# Substitutions in a minibinder against a Marinilabiliales HU domain-containing protein

The target was an HU domain-containing protein from Marinilabiliales.

Target sequence: MSVEYKIVKYASPGVKGGGKYKYYPRITNRKTVKMKELCEHIALMSTFSEGDVMGVLHTFITEIPDLLKDNCSIDLEGLGIFSLHASGEGCDTEEEVTARKITNTKIAFRPSKRLKAEVSGAKFIKSRNIK

Starting binder: SRRRIRELRKYLRMLAPELAHLRRKINDMTAAGADPEDIRRAQWLHDFFAGMYAEFAESLRRRT

The predicted pose of the binder on its target:
């Protein structure tokens, strides 16, 4: 179990005309685990069929936007917290602050300390990819 | 909607016995001195399903 990296070359930020380059590691060759494969893995660790896992996960995914729009944060203990964040332009008076002034919304995810600790043990191996 | 409420109730009924099963499995593995990695993976799954249970229970409460 390892994470692959390659070496990339970039000019240093702020150096006019380039000229001085540094070499950086970059994660490469990520595989994508799709929903079907994820459900197969979860079913093997549980008493659920793959279909039951798919139903539970679909419900989980579709509940997130509804709860966020109902002024909730969603705390998934071992995973992290989903929250809705929003901002807008400042106003000179309190009365000028209305919902119309909220112009920038985003979904934030804050990984749990447990998740970050588990991932921090990742082992890195240089990619052998010739191309 | 009433369909959404039925789905939430269905999955809460499915999750509750699975959480009890995983708790028992973790306790048994701990008592037997099983590989700590296997115990950790079972605990991750239990906690994830517990989070789903809490999410669904809150959504159901708000809809009823």
């Amino acid at each position: 179990m390892s994470v692959e990296y390659k070496i990339v070359k970039y000019a240093s930020p702020g150096v006019k005309g380039g000229g001085k380059y540094k070499y950086y590691p970059r994660i490469t060759n990520r595989k994508t685990v799709k929903m079907k494969e994820l459900c197969e893995h979860i079913a093997l660790m549980s008493t659920f069929s793959e279909g039951d896992v798919m139903g539970v996960l679909h419900t989980f995914i579709t509940e997130i936007p509804d709860l966020l729009k109902d002024n909730c944060s969603i705390d998934l203990e071992g995973l992290g917290i989903f929250s809705l964040h929003a901002s807008g332009e400042g106003c000179d008076t309190e009365e000028e602050v209305t919902a119309r002034k909220i112009t920038n919304t985003k979904i934030a995810f804050r990984p749990s300390k447990r998740l970050k600790a588990e991932v921090s043990g990742a082992k890195f191996i240089k990619s052998r990819n010739i191309k | 909607s009433r369909r959404r409420i039925r789905e939430l109730r269905k999955y809460l009924r499915m999750l509750a016995p699975e959480l009890a099963h995983l708790r028992r499995k973790i306790n048994d593995m701990t008592a037997a001195g099983a590989d700590p990695e296997d115990i950790r993976r079972a605990q991750w799954l239990h906690d994830f399903f517990a989070g789903m249970y809490a999410e669904f229970a809150e959504s159901l409460r708000r809809r009823t």

All structures and binding effects described here, however plausible, were computed rather than measured.

## Tyrosine 11 to phenylalanine, glutamate 18 to methionine, tryptophan 44 to glycine

Binder Tyr11 lay against target Gly55, Val56 and Thr59, Glu18 hydrogen-bonded to target Thr47, and Trp44 covered target Gly78, Arg114, Leu115 and Glu118. With all three replaced, predicted binding weakened. No reliable pose emerged, and the loss could not be assigned to one substitution.

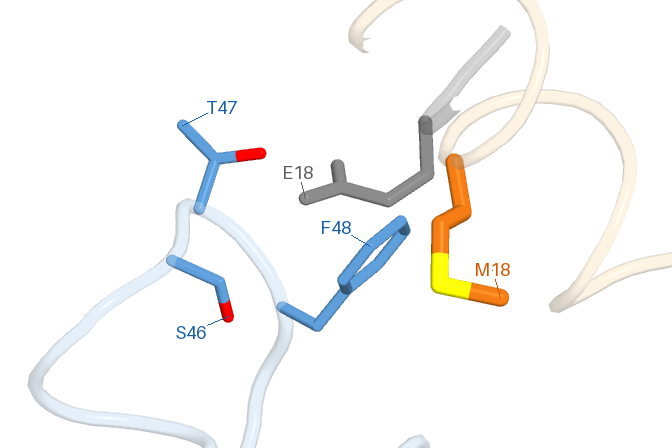
Glutamate 18 to methionine beside target Ser46, Thr47 and Phe48, with the old side chain gray, the new orange and the target's residues blue. The close-ups each come from a single predicted structure, whose polar contacts are dashed; the text goes by what most predictions agree on, which may be fewer bonds.

## Phenylalanine 56 to tryptophan, arginine 62 to methionine

Binder Phe56 touched target Val56, Thr59, Phe60 and Glu63, while Arg62 formed a salt bridge with target Asp70. Modelled binding after these substitutions was reduced. The pose was uncertain, but crowding by the larger ring or loss of the charge pair could have been responsible.

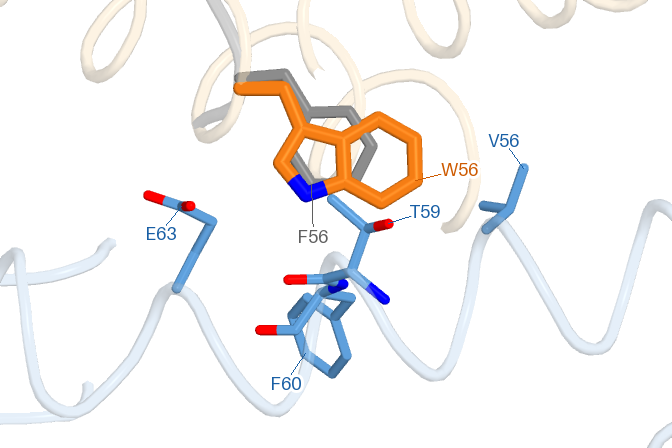
Phenylalanine 56 to tryptophan, overlaid on the earlier pose, with target Val56, Thr59, Phe60 and Glu63.

## Phenylalanine 49 to serine

Binder Phe49 rested on target Ile42 and Phe48. The mutant bearing serine was predicted to underperform the incumbent, still the starting design. It could not be placed confidently; a small polar side chain probably left this hydrophobic patch uncovered.

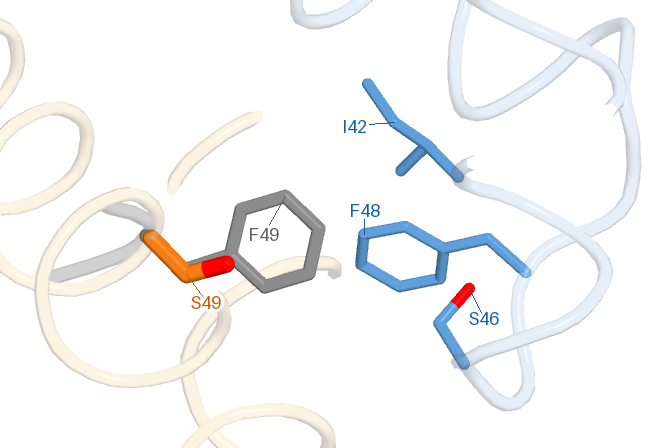
Phenylalanine 49 to serine, overlaid on the earlier pose, with target Ile42, Ser46 and Phe48.

## Phenylalanine 49 to methionine, methionine 52 to valine

One helical turn from Phe49, binder Met52 contacted target Val56, Leu57 and Phe60. The double mutant showed reduced computed binding. Its geometry was unresolved, though both replacements were smaller and may have underfilled the interface.

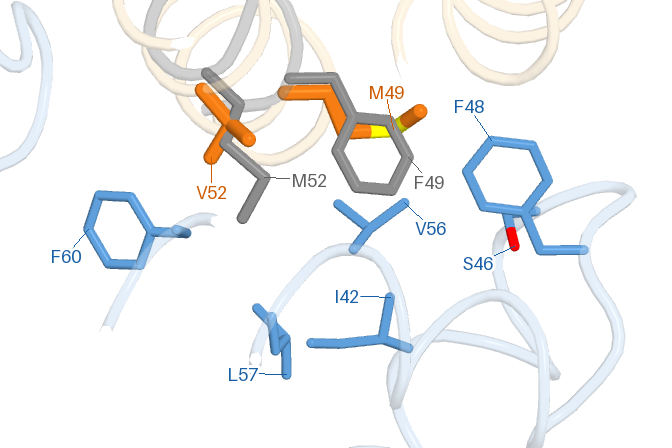
Methionine 52 to valine and phenylalanine 49 to methionine, overlaid on the earlier pose, near target Ile42, Phe48, Val56 and Phe60.

## Leucine 45 to methionine

Binder Leu45 leaned on the target's Met45. With methionine in its place, predicted binding weakened. No dependable pose explained why, although a more flexible chain generally costs more to hold still.

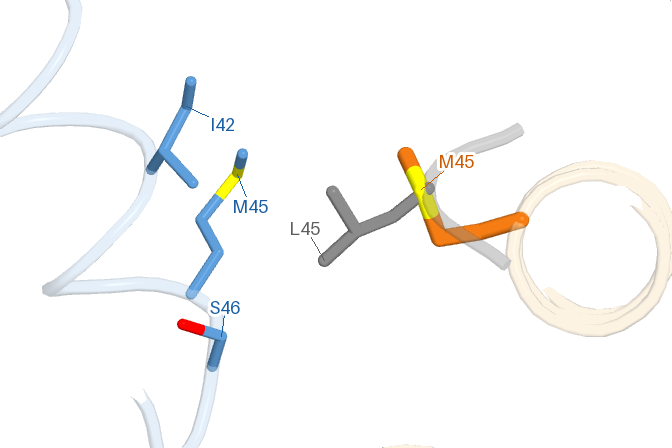
Leucine 45 to methionine beside target Ile42, Met45 and Ser46.

## Tyrosine 11 to phenylalanine

This substitution removed only the hydroxyl from the binder ring facing target Gly55, Val56 and Thr59. Expected binding afterward was reduced. The complex was uncertain, but the result suggested that the hydroxyl mattered, perhaps by suiting a partly polar environment.

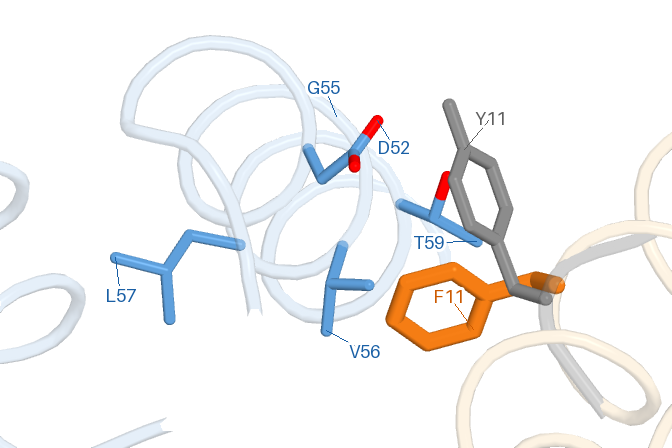
Tyrosine 11 to phenylalanine, overlaid on the earlier pose, near target Asp52, Gly55, Val56 and Thr59.

## Methionine 52 to isoleucine

Binder Met52, which reached target Val56, Leu57 and Phe60, was now changed alone. The mutant bearing isoleucine outperformed the incumbent in the predictions and replaced it. Ile52 touched only target Val56 and Phe60, and binder Glu55 and Phe56 lost contact with target Glu63, so added contacts did not explain the gain. A stiffer, branched side chain may have fitted better; valine, also branched, was smaller and had been tested only alongside another substitution.

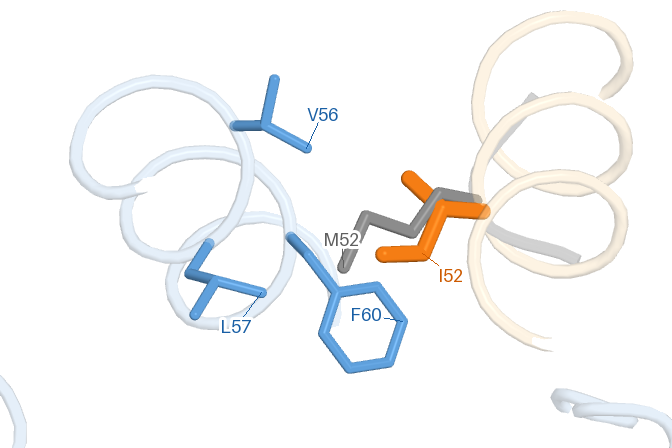
Methionine 52 to isoleucine beside target Val56, Leu57 and Phe60.

## Lysine 25 to phenylalanine

Lys25, on the binder's first helix, only grazed target Met45. The phenylalanine mutant showed sharply reduced predicted binding. It had no trustworthy pose, and so slight an original contact did not account for the drop.

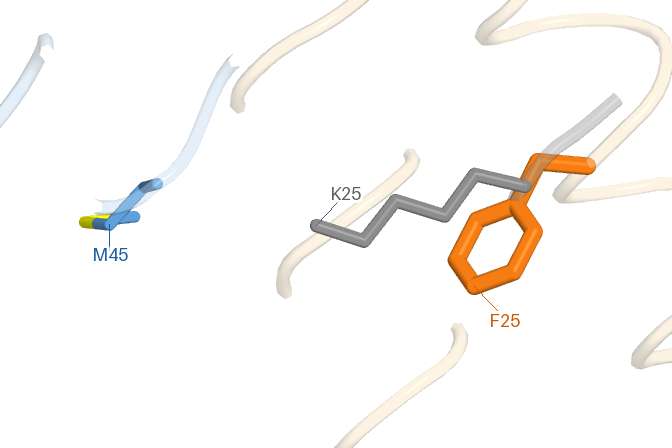
Lysine 25 to phenylalanine beside target Met45.

## Leucine 22 to phenylalanine, serine 59 to aspartate

Binder Leu22 brushed target Met45, and Ser59 hydrogen-bonded to target Glu63. With both substitutions, modelled binding weakened greatly. The mutant could not be positioned reliably. Aspartate may have repelled target Glu63, though the bulkier residue 22 could also have contributed.

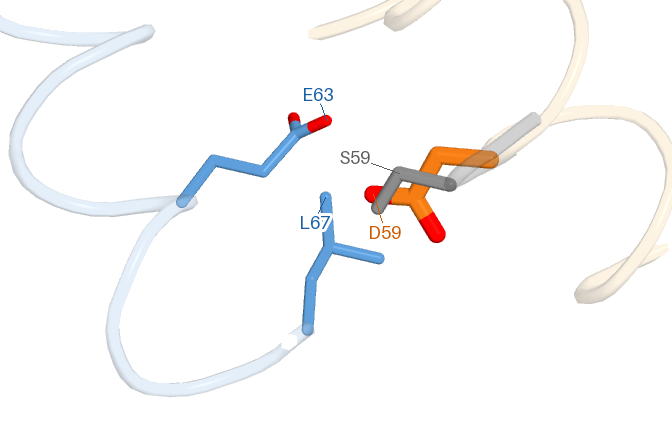
Serine 59 to aspartate beside target Glu63 and Leu67.

## Glutamate 55 to asparagine

In the incumbent, binder Glu55 lay against target Ile74. Predicted binding after the change to asparagine was improved, and the substitution was kept. Asn55 hydrogen-bonded to the backbone of target Asp75. Removing a negative charge from a hydrophobic patch bordered by acidic residues probably helped.

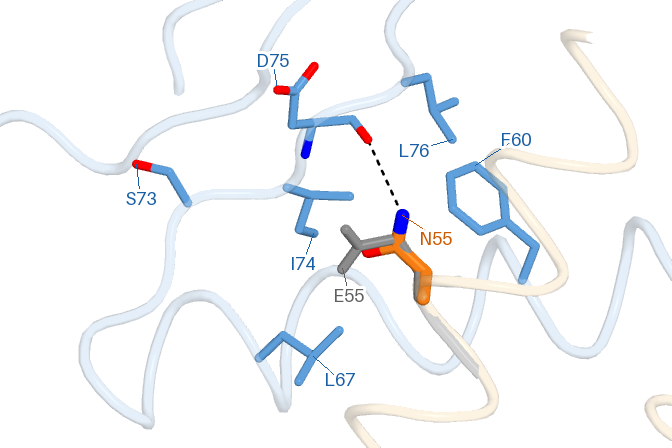
Glutamate 55 to asparagine near target Phe60, Leu67, Ile74 and Asp75.

## Glutamate 7 to threonine, alanine 42 to histidine

Binder Glu7 had no consistent partner, and Ala42 scarcely reached target Met45. The mutant bearing both substitutions was computed to outperform the incumbent and succeeded it. Thr7 met target Thr59, His42 settled against target Met45, and binder Leu45 gained contact with target Ile42. Either substitution might have helped by extending the interface.

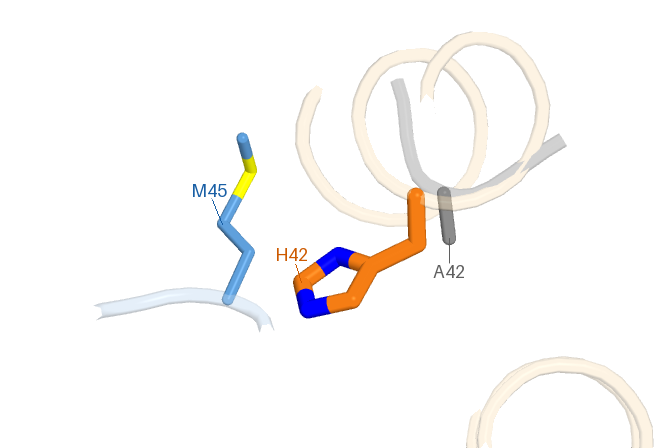
Alanine 42 to histidine beside target Met45.

## Asparagine 55 to glutamine

In the new incumbent's model, binder Asn55 rested on target Phe60. The glutamine mutant showed essentially unchanged predicted binding and was not kept. Its longer chain also reached target Leu67 and Ile74. The tie between two neutral amides suggested that shedding glutamate's charge had mattered more than any particular contact.

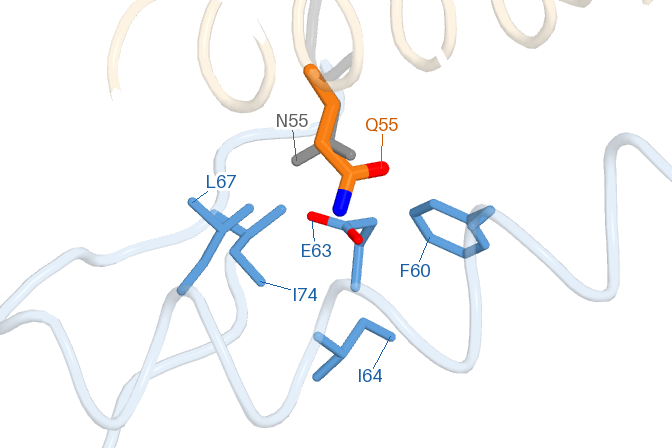
Asparagine 55 to glutamine near target Phe60, Leu67 and Ile74.

## Arginine 4 to lysine, phenylalanine 48 to isoleucine

Binder Arg4 formed salt bridges with target Glu63 and Asp66, and binder Phe48 touched target Leu57. With these substitutions, computed binding held steady, and the incumbent stayed. Lys4 kept only the Glu63 bridge but hydrogen-bonded to target Thr62. Ile48 met target Gly78, whose backbone gained a hydrogen bond from binder Trp44. Gains and losses may have cancelled.

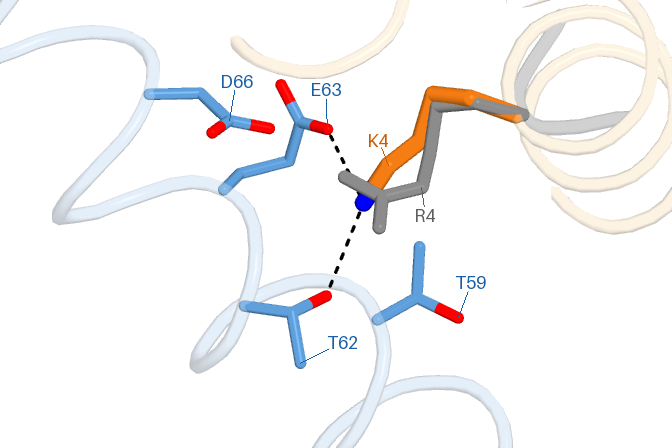
Arginine 4 to lysine beside target Thr59, Thr62, Glu63 and Asp66.

## Tyrosine 11 to histidine, serine 59 to tyrosine, arginine 63 to histidine

Binder Tyr11 covered target Gly55, Val56 and Thr59, Ser59 hydrogen-bonded to target Glu63, and Arg63 paired with target Glu63 and Asp66. Predicted binding after the three substitutions was greatly reduced. His11 retained tyrosine's partners and added hydrogen bonds, and Tyr59 lay against target Glu63 and Leu67, but His63 merely skimmed target Asp70. Losing two salt bridges and a hydrogen bond at this acidic patch was a plausible cause, though no substitution was isolated.

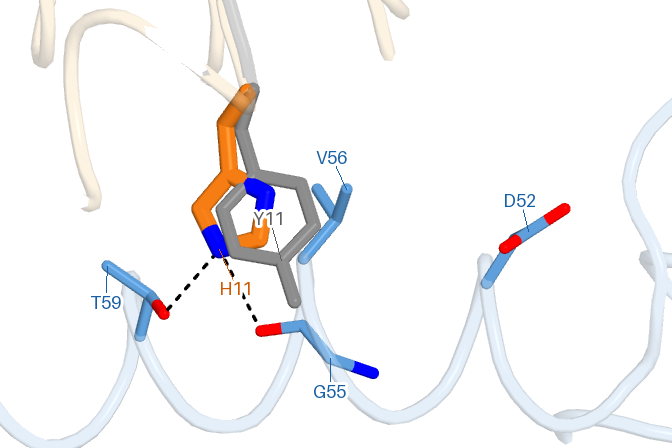
Tyrosine 11 to histidine beside target Asp52, Gly55, Val56 and Thr59.

## Tryptophan 44 to tyrosine, phenylalanine 48 to leucine, asparagine 55 to leucine

By now, binder Trp44 made only glancing contact with target Gly78, Arg114 and Glu118. Binder Phe48 touched target Leu57, and Asn55 touched target Phe60. The triple mutant was predicted to outperform the incumbent and was carried forward.

Tyr44 sat more closely against all three of tryptophan's partners and hydrogen-bonded to the backbone of target Gly78, a residue Leu48 also touched. Leu55 spanned target Phe60, Leu67 and Ile74, while binder Ile52 traded target Phe60 for Leu76. The new hydrogen bond and the hydrophobic match at position 55 could both have helped, but their effects were not separated.

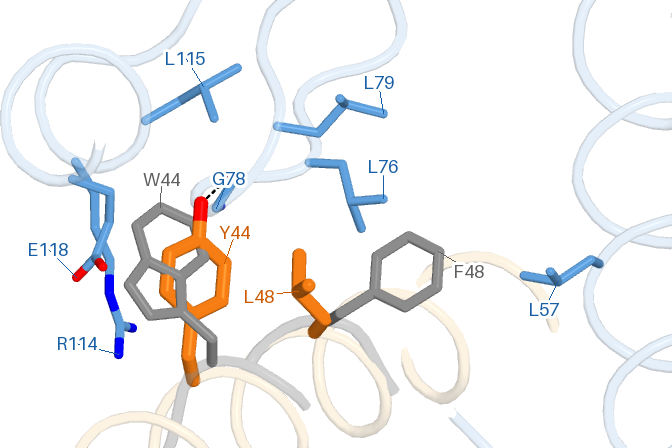
Tryptophan 44 to tyrosine and phenylalanine 48 to leucine near target Leu57, Gly78, Arg114 and Glu118.

## Leucine 48 to asparagine

Binder Leu48 contacted only target Gly78. The asparagine mutant showed about the same modelled binding, so leucine remained. Asn48 hardly reached Gly78, and contacts elsewhere were both gained and lost. This position appeared to contribute little.

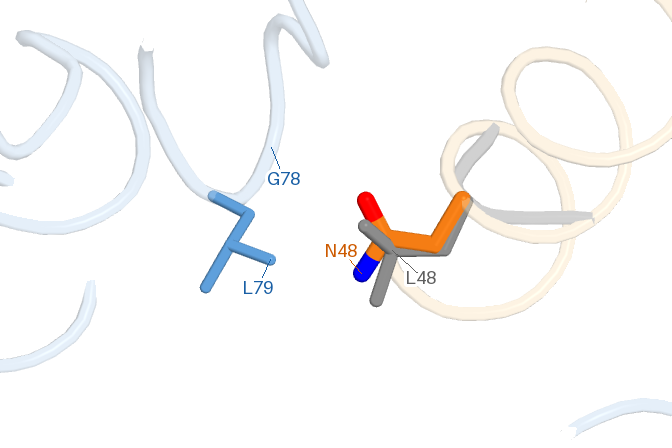
Leucine 48 to asparagine beside target Gly78 and Leu79.

## Glutamate 18 to valine, arginine 41 to lysine, arginine 62 to tyrosine

Binder Glu18 lay along the target's Ser46–Phe48 loop, hydrogen-bonding to the side chain and backbone of Thr47. Binder Arg41 grazed target Met45, and Arg62 held target Asp70 through a salt bridge and a backbone hydrogen bond. With the three substitutions, predicted binding weakened. Val18 touched only target Phe48, Lys41 remained marginal, and Tyr62 brushed target Leu67 and Cys72. The lost polar contacts at either site probably outweighed the extra packing that appeared on target Val56.

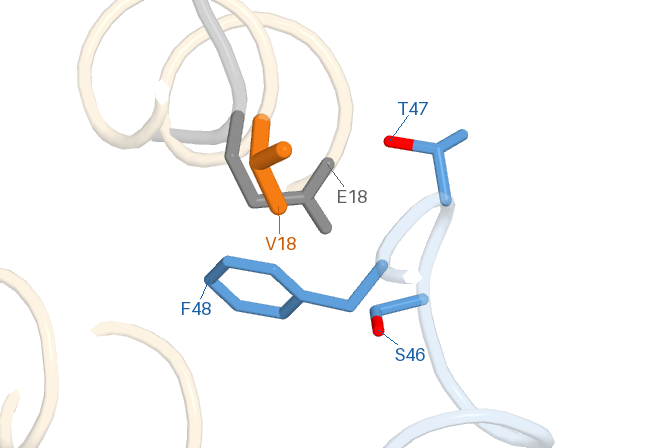
Glutamate 18 to valine beside target Ser46, Thr47 and Phe48.

## The final design and what the predictions favored

The best design carried glutamate 7 to threonine, alanine 42 to histidine, tryptophan 44 to tyrosine, phenylalanine 48 to leucine, methionine 52 to isoleucine and glutamate 55 to leucine. Its interface was confidently modelled, and its predicted binding was far better than the starting design's.

Final sequence: SRRRIRTLRKYLRMLAPELAHLRRKINDMTAAGADPEDIRRHQYLHDLFAGIYALFAESLRRRT

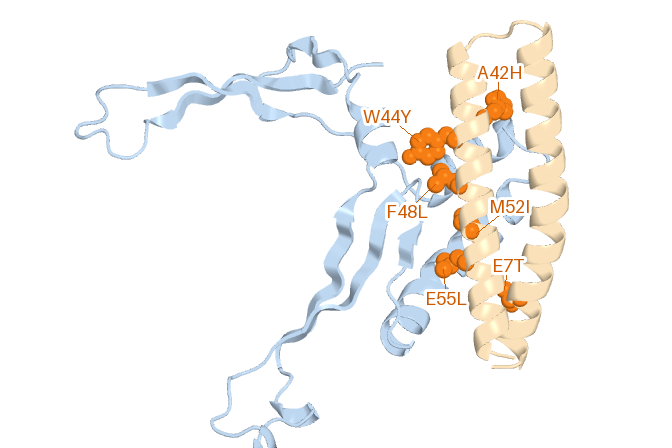
The final complex, with the target pale blue, the binder pale orange and side chains that differ from the start as orange spheres.

The predictions favored a hydrophobic face on the binder's second helix: Leu45 and Phe49 against target Ile42, Met45 and Phe48, followed by Ile52 and Phe56 around target Val56 and Phe60. Binder position 55 did better uncharged, whereas position 48 tolerated varied side chains. Thr7, His42 and Tyr44 added contacts, though each was supported only in combination.

Around this core, the favored binders kept Tyr11 with its hydroxyl, a hydrogen-bond acceptor at position 18 for target Thr47, and Ser59 plus positive charges at 4, 62 and 63 facing target Glu63, Asp66 and Asp70. The predictions argued against serine at binder position 49, methionine at 45 and phenylalanine at 11 or 25. Less directly, the combined mutants warned against stripping the polar anchors or bringing more negative charge to the target's acidic patch.